User: The target is a phage tail protein from Burkholderiaceae: MAVNWYVFTQSVIAAGAAVAKYSPTAKRQGVIHSAHAFNPTAAAITLNFYLGASAVAGTQIWQVSVPAGKTISIPELVNLKIPNPNMLFVDGAGVTLTITGAEADVA

The starting design is a 73-residue minibinder: MSEEELLALLTKSEREILERIMREADGGASAEQIVAIYNVLFNVGKRAGLSPYNYQKLQAVIFRIFDEAIANQ

Structure prediction before any mutation:
């Protein structure tokens, strides 16, 4: 089994519906090691995280508010298992999201 | 919080969801079943206002119970 360290995403979250920020390829799974969010705006922004095929209430797996001008860690996402074909979706326009983790083969 | 106190936070419906997943898992939870587990954990953590430490502890307990149940198949 090969285990590699990756940056799953480092991006500013766009306006609109939640989009997939990490999608392991076939026969792979990801495990989150760290997640941080920076809010450069003047107002608190809520991040919503979803796991699966789509971002709906039944697939929501976390929610957190990022205070204006602050960087926070999101420890509740550490060790989140993301096996293919699950994808990680996020909304929260304007926040810079950084997620790192490892990938391994799925048996 | 103790493992017993954390598990007591689950509603009957949430327990039934997790128990069904354990019965239906074949060698491990499927990708869809993993989503359902995390959604239950999120709902419990949000409803109870769990600290990061207690949320991670609940997560670890739930997955340990799943691993044990699957190993006994």
């Amino acid at each position: 089994m090969a285990v590699n360290w990756y940056v799953f995403t480092q991006s500013v979250i766009a306006a609109g519906a939640a989009v997939a920020k990490y999608s392991p390829t076939a026969k792979r799974q990801g495990v989150i090691h760290s997640a941080h969010a920076f809010n450069p705006t003047a107002a608190a922004i809520t991040l919503n995280f979803y796991l699966g095929a789509s971002a709906v209430a039944g697939t929501q797996i976390w929610q957190v508010s990022v205070p204006a001008g602050k960087t926070i860690s999101i420890p509740e996402l550490v060790n989140l298992k993301i096996p293919n074909p699950n994808m990680l979706f996020v909304d929260g326009a304007g926040v810079t999201l950084t997620i790192t983790g490892a990938e391994a083969d799925v048996a | 919080m103790s493992e017993e106190e954390l598990l007591a936070l689950l509603t009957k419906s949430e327990r039934e969801i997790l128990e069904r997943i354990m019965r239906e898992a074949d060698g491990g939870a499927s990708a869809e079943q993993i989503v359902a587990i995390y959604n239950v954990l999120f709902n419990v953590g949000k409803r109870a206002g769990l600290s990061p430490y207690n949320y991670q502890k609940l997560q670890a307990v739930i997955f340990r119970i799943f691993d044990e149940a699957i190993a006994n198949q």

Where do they meet?

Advisor: The binder's third helix lies against target L51, the stretch from A57 to Q63, and L80, K81, P83 and N86. Its fourth helix meets target W62, P75 and E76. All structures and binding effects here come from computational prediction, not laboratory measurement. Each step is compared with the reference, the best design up to that point.

User: Can you tell me how binding shifts, if at all, with Y55->G?

Advisor: Predicted binding shifts sharply downward, so the reference stands. Binder Y55, on the fourth helix, rests against target W62 and E76. With glycine, no reliable complex emerges, plausibly because the ring's packing is lost.

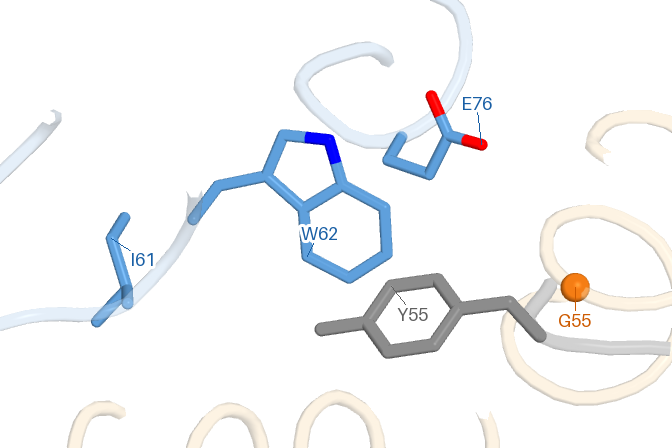
Y55->G near target I61, W62 and E76, with the old side chain gray, the new residue orange and target residues blue. Throughout, dashed lines are the polar contacts of just the one model drawn; the text follows the consensus of the predictions, so the two can differ.

User: Suppose N39->G is introduced. What happens to binding?

Advisor: It is predicted to improve, and this becomes the reference. Binder N39, on the third helix, hydrogen-bonds to the backbone of target A57, G58 and Q60, whereas glycine only grazes Q60 and I61. However, binder Q56 gains a hydrogen bond to target N79, and binder Q59 settles against that same residue. These gains may outweigh the loss.

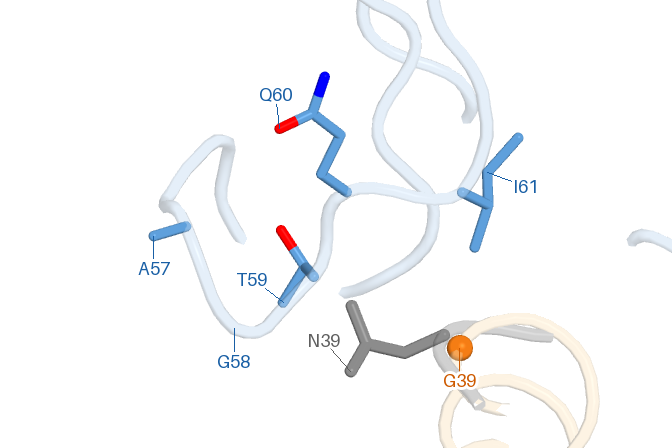
N39->G beside target A57 through I61.

User: Is I34->Y/F42->V likely to strengthen binding?

Advisor: No, predicted binding weakens greatly, and neither mutation is kept. On the reference's third helix, I34 touches target P83 and F42 lies across target Q60 through Q63. The variant has no dependable placement, and this step cannot separate the two mutations.

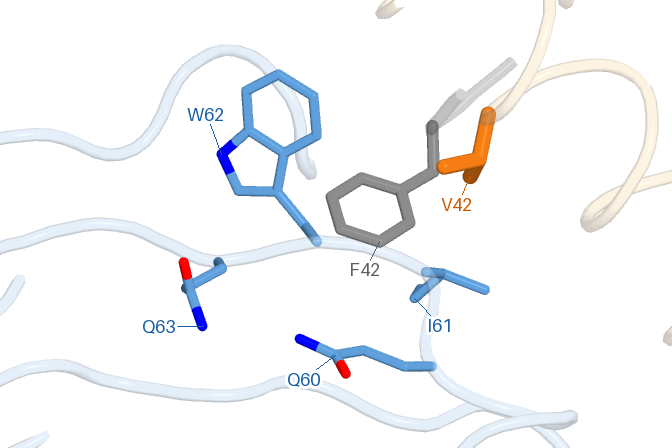
F42->V beside target Q60, I61, W62 and Q63.

User: Characterise the effect of A31->S/F63->V on binding.

Advisor: Strongly unfavourable in the prediction, so both are dropped. Binder A31, on the third helix, touches target P85 and hydrogen-bonds through its backbone to N86. Binder F63, on the fourth, leans on target K81. The variant's position is uncertain, and either the added polarity or the lost ring could be responsible.

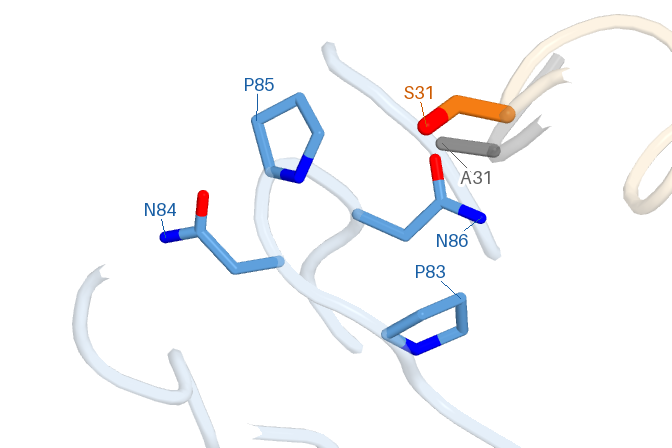
A31->S beside target P83 through N86.

User: In which direction does F42->I push binding?

Advisor: Steeply downward, as modelled, so F42 stays. The packing against target Q60 through Q63 gives way to an unsettled complex. Isoleucine is hydrophobic too, but it is shorter and branches near the backbone, which suggests that reach and shape matter here.

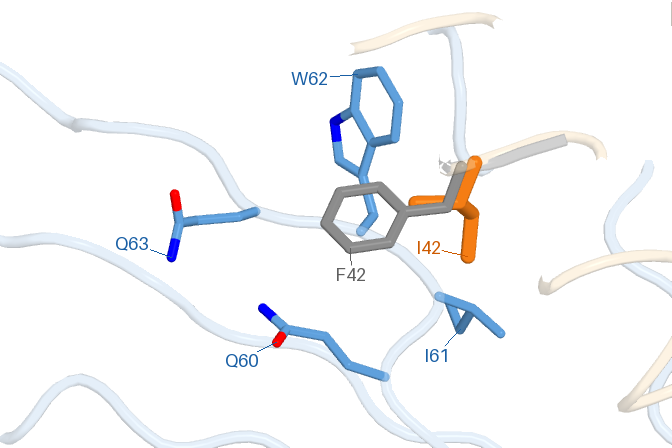
F42->I laid onto the reference's pose, near target Q60 through Q63.

User: Tell me if Y38->M compromises binding.

Advisor: Yes, predicted binding is badly compromised, and Y38 stays. This third-helix tyrosine nestles among target L51, I61, L80 and K81 and hydrogen-bonds to the backbone of N79 and K81. Methionine has neither ring nor hydroxyl, which may be why no convincing bound arrangement appears.

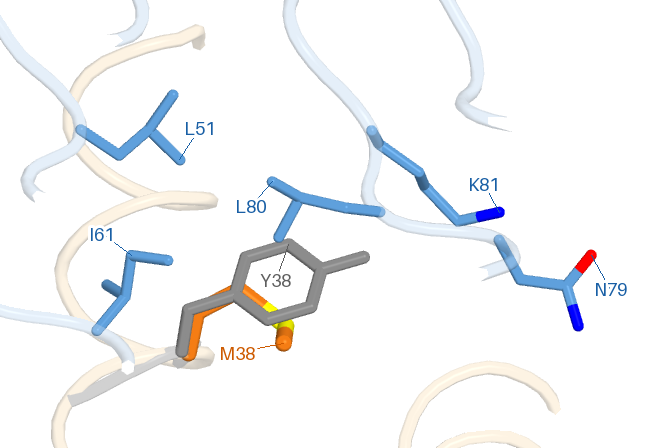
Y38->M laid onto the reference's pose, near target L51, I61 and N79 through K81.

User: How does binding shift, if at all, with G39->R?

Advisor: It shifts upward in the prediction, and R39 joins the reference. Where glycine scarcely reaches the target, arginine hydrogen-bonds to the backbone of A57, G58 and Q60 and lies along G58, T59 and I61, although binder V35 loses touch with target T59. Asparagine bonds to those same residues yet ranks below glycine, so the advantage may lie in the longer side chain's geometry and extra packing.

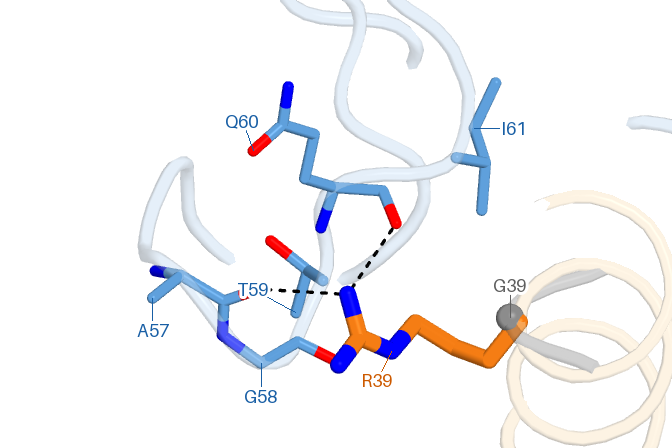
G39->R beside target A57 through I61.

User: Suppose the binder carries Y38->G. What happens?

Advisor: Binding is expected to weaken severely, so the reference is unchanged. Glycine leaves no side chain to fill the space among target L51, I61, L80 and K81 or to reach the nearby backbone, and the binder cannot be placed with confidence.

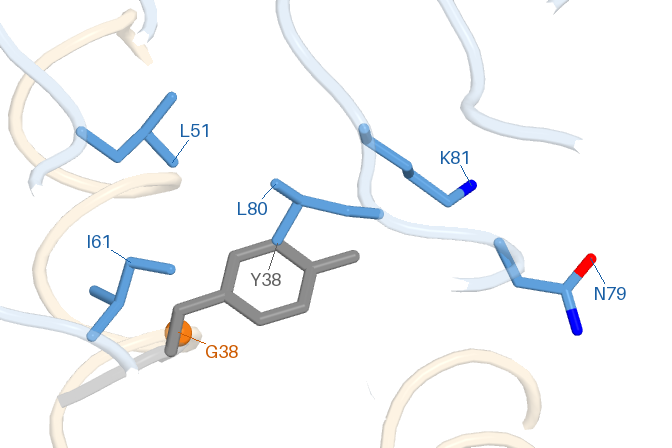
Y38->G laid onto the reference's pose, near target L51, I61 and N79 through K81.

User: Is G28->R/F66->V likely to strengthen binding?

Advisor: Yes, according to the prediction, and both mutations enter the reference. Binder G28, in a loop, has no lasting target contact, while arginine reaches target V106. Binder position 66, on the fourth helix, makes no consistent contact with either side chain. The new packing is a possible explanation, but neither mutation is assessed alone.

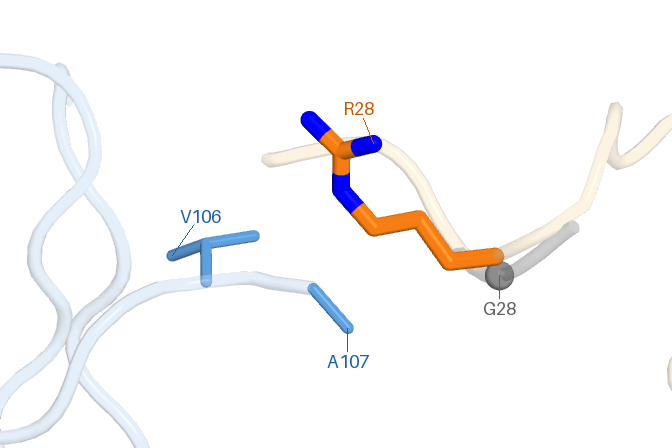
G28->R near target V106 and A107.

User: Characterise the effect of I34->P/R39->S.

Advisor: Unfavourable: modelled binding suffers heavily, and the pair is discarded. Proline still touches target P83, but serine loses arginine's hydrogen bonds and only brushes target G58, Q60 and I61. Binder R28 and A31 lose their packing against target V106 and P85, and binder K46 loses its hydrogen bond to the backbone of target Q63. Proline may also strain the helix, though each mutation's share is unknown.

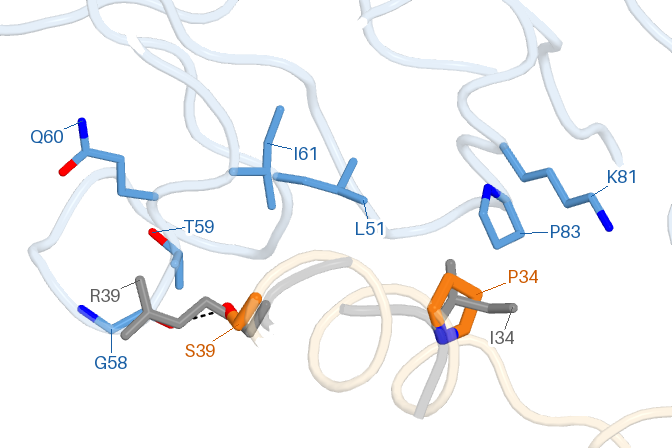
I34->P/R39->S with target residues including G58, Q60, I61 and P83.

User: In which direction does Y55->E push binding?

Advisor: Far downward in the prediction, so Y55 remains. No well-defined complex replaces the one with tyrosine against target W62 and E76. Glutamate removes the aromatic surface, and its charge might also repel E76.

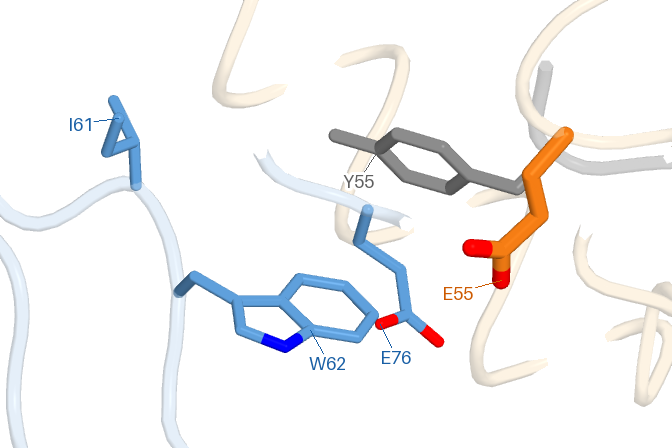
Y55->E near target I61, W62 and E76.

User: Tell me if F42->M compromises binding.

Advisor: No, predicted binding is about the same, and the reference keeps F42. Methionine still covers target Q60, I61 and W62, though not Q63, while binder R39 loses its packing against target T59 and I61. A long, flexible, nonpolar side chain apparently replaces the ring much better than isoleucine does.

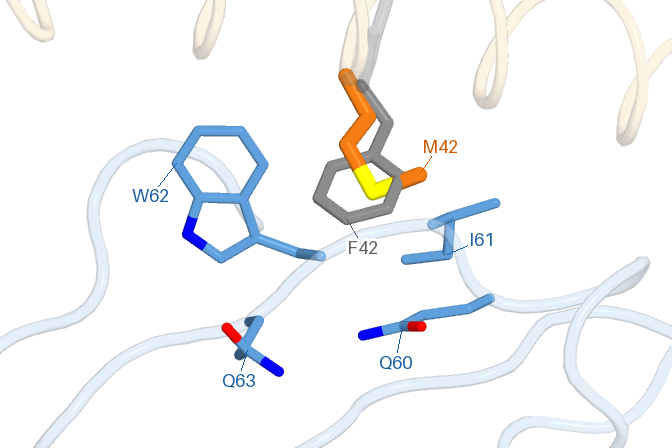
F42->M beside target Q60 through Q63.

User: Can you tell me whether binding shifts with Y38->R?

Advisor: Computed binding shifts far downward, and Y38 is retained. Arginine keeps contact with target I61 and L80 and the bond to the N79 backbone, but loses L51 and K81. Binder Q56 and Q59 also let go of target N79, as binder F63 does of target K81. Length and hydrogen bonding seem insufficient without tyrosine's ring.

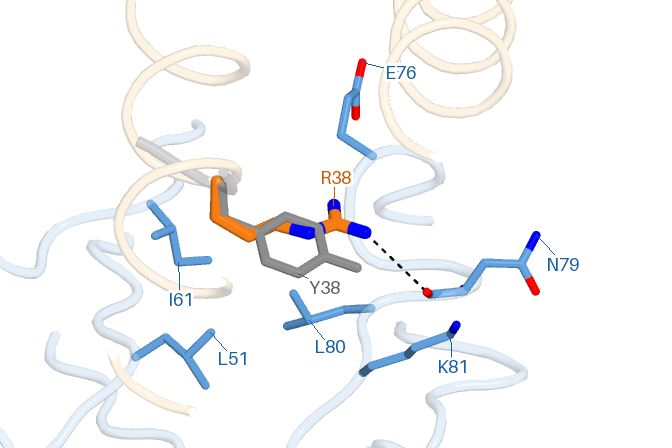
Y38->R among target L51, I61, E76 and N79 through K81.

User: Suppose F42->H is introduced. What happens to binding?

Advisor: It is predicted to weaken greatly, so F42 stays. Histidine touches target I61 and W62 and adds a hydrogen bond to the I61 backbone, but gives up Q60 and Q63. Binder Q59 also loses target N79. The smaller, more polar ring probably suits this patch poorly despite the added bond.

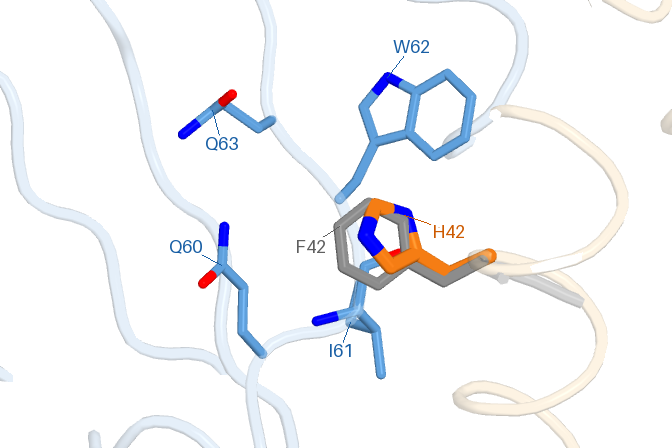
F42->H beside target Q60 through Q63.

User: Is A31->Y likely to strengthen binding?

Advisor: No, it is predicted to be roughly neutral, and the reference keeps A31. Tyrosine preserves the contact with target P85 and the backbone hydrogen bond to N86, and adds packing against N86. There seems to be room for bulk, but the contacts don't explain why it brings no gain.

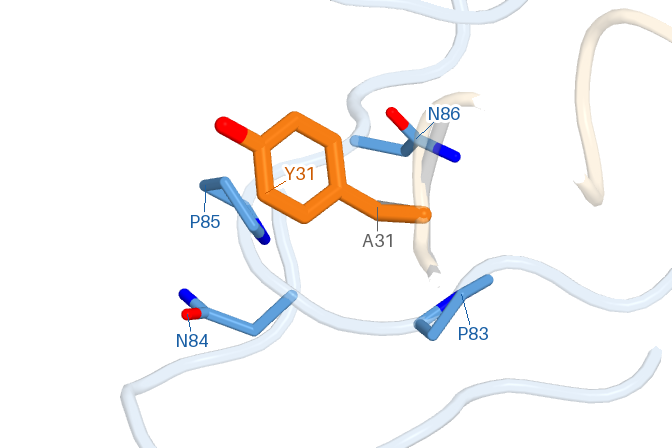
A31->Y beside target P83 through N86.

User: Characterise the effect of Y55->K.

Advisor: Very unfavourable as modelled, so Y55 stays. Tyrosine's packing against target W62 and E76 is gone, and no trustworthy placement is found, even though lysine could in principle pair with E76. Glycine and glutamate also fare badly, which points to the missing ring more than to charge.

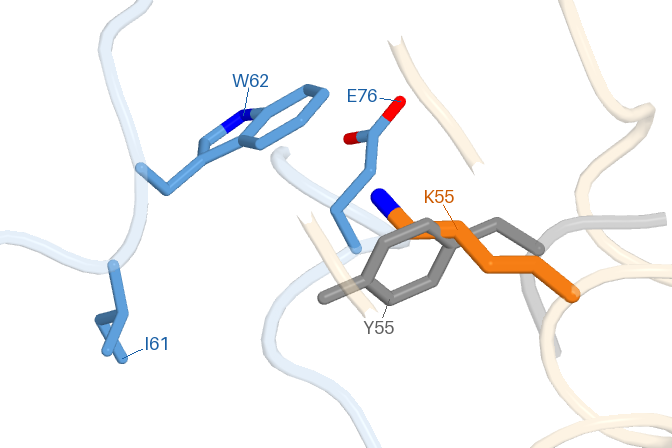
Y55->K near target I61, W62 and E76.

User: Which design ranks highest overall?

Advisor: The one carrying G28->R/N39->R/F66->V, which is predicted to bind far better than the start and has a confidently modelled interface: MSEEELLALLTKSEREILERIMREADGRASAEQIVAIYRVLFNVGKRAGLSPYNYQKLQAVIFRIVDEAIANQ

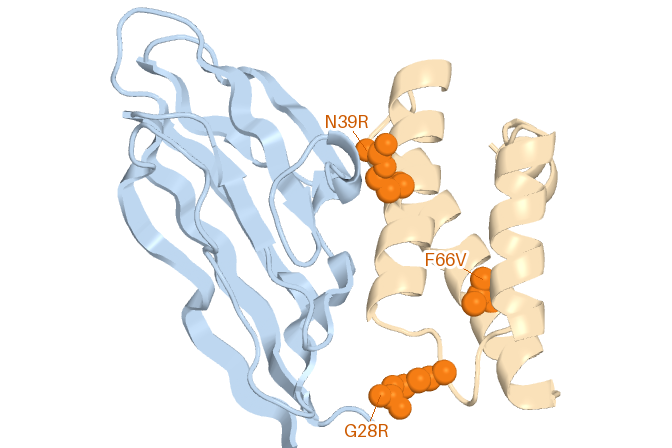
The whole final complex, with the target pale blue, the binder pale orange and side chains that differ from the start as orange spheres.

User: What does this target want from a binder?

Advisor: The predictions favour an interface built on binder positions 38, 42 and 55. At 38 they favour tyrosine, which packs among target L51, I61, L80 and K81 while bonding to the backbone. At 42 they favour a nonpolar side chain long enough to span target Q60 to W62, either phenylalanine or methionine. At 55 they favour tyrosine against target W62 and E76.

Around that core, arginine ranks best at binder 39, combining packing with hydrogen bonds to the target backbone. Binder R28 and V66 help as a pair, and 31 accepts alanine or tyrosine. Supporting contacts run from binder I34 to target P83, K46 to W62 and Q63, Q56 and Q59 to N79, and F63 to K81.

The predictions argue against glycine, methionine or arginine at binder 38, isoleucine or histidine at 42, and glycine, glutamate or lysine at 55. They also disfavour I34->Y/F42->V, A31->S/F63->V and I34->P/R39->S, each judged only as a pair.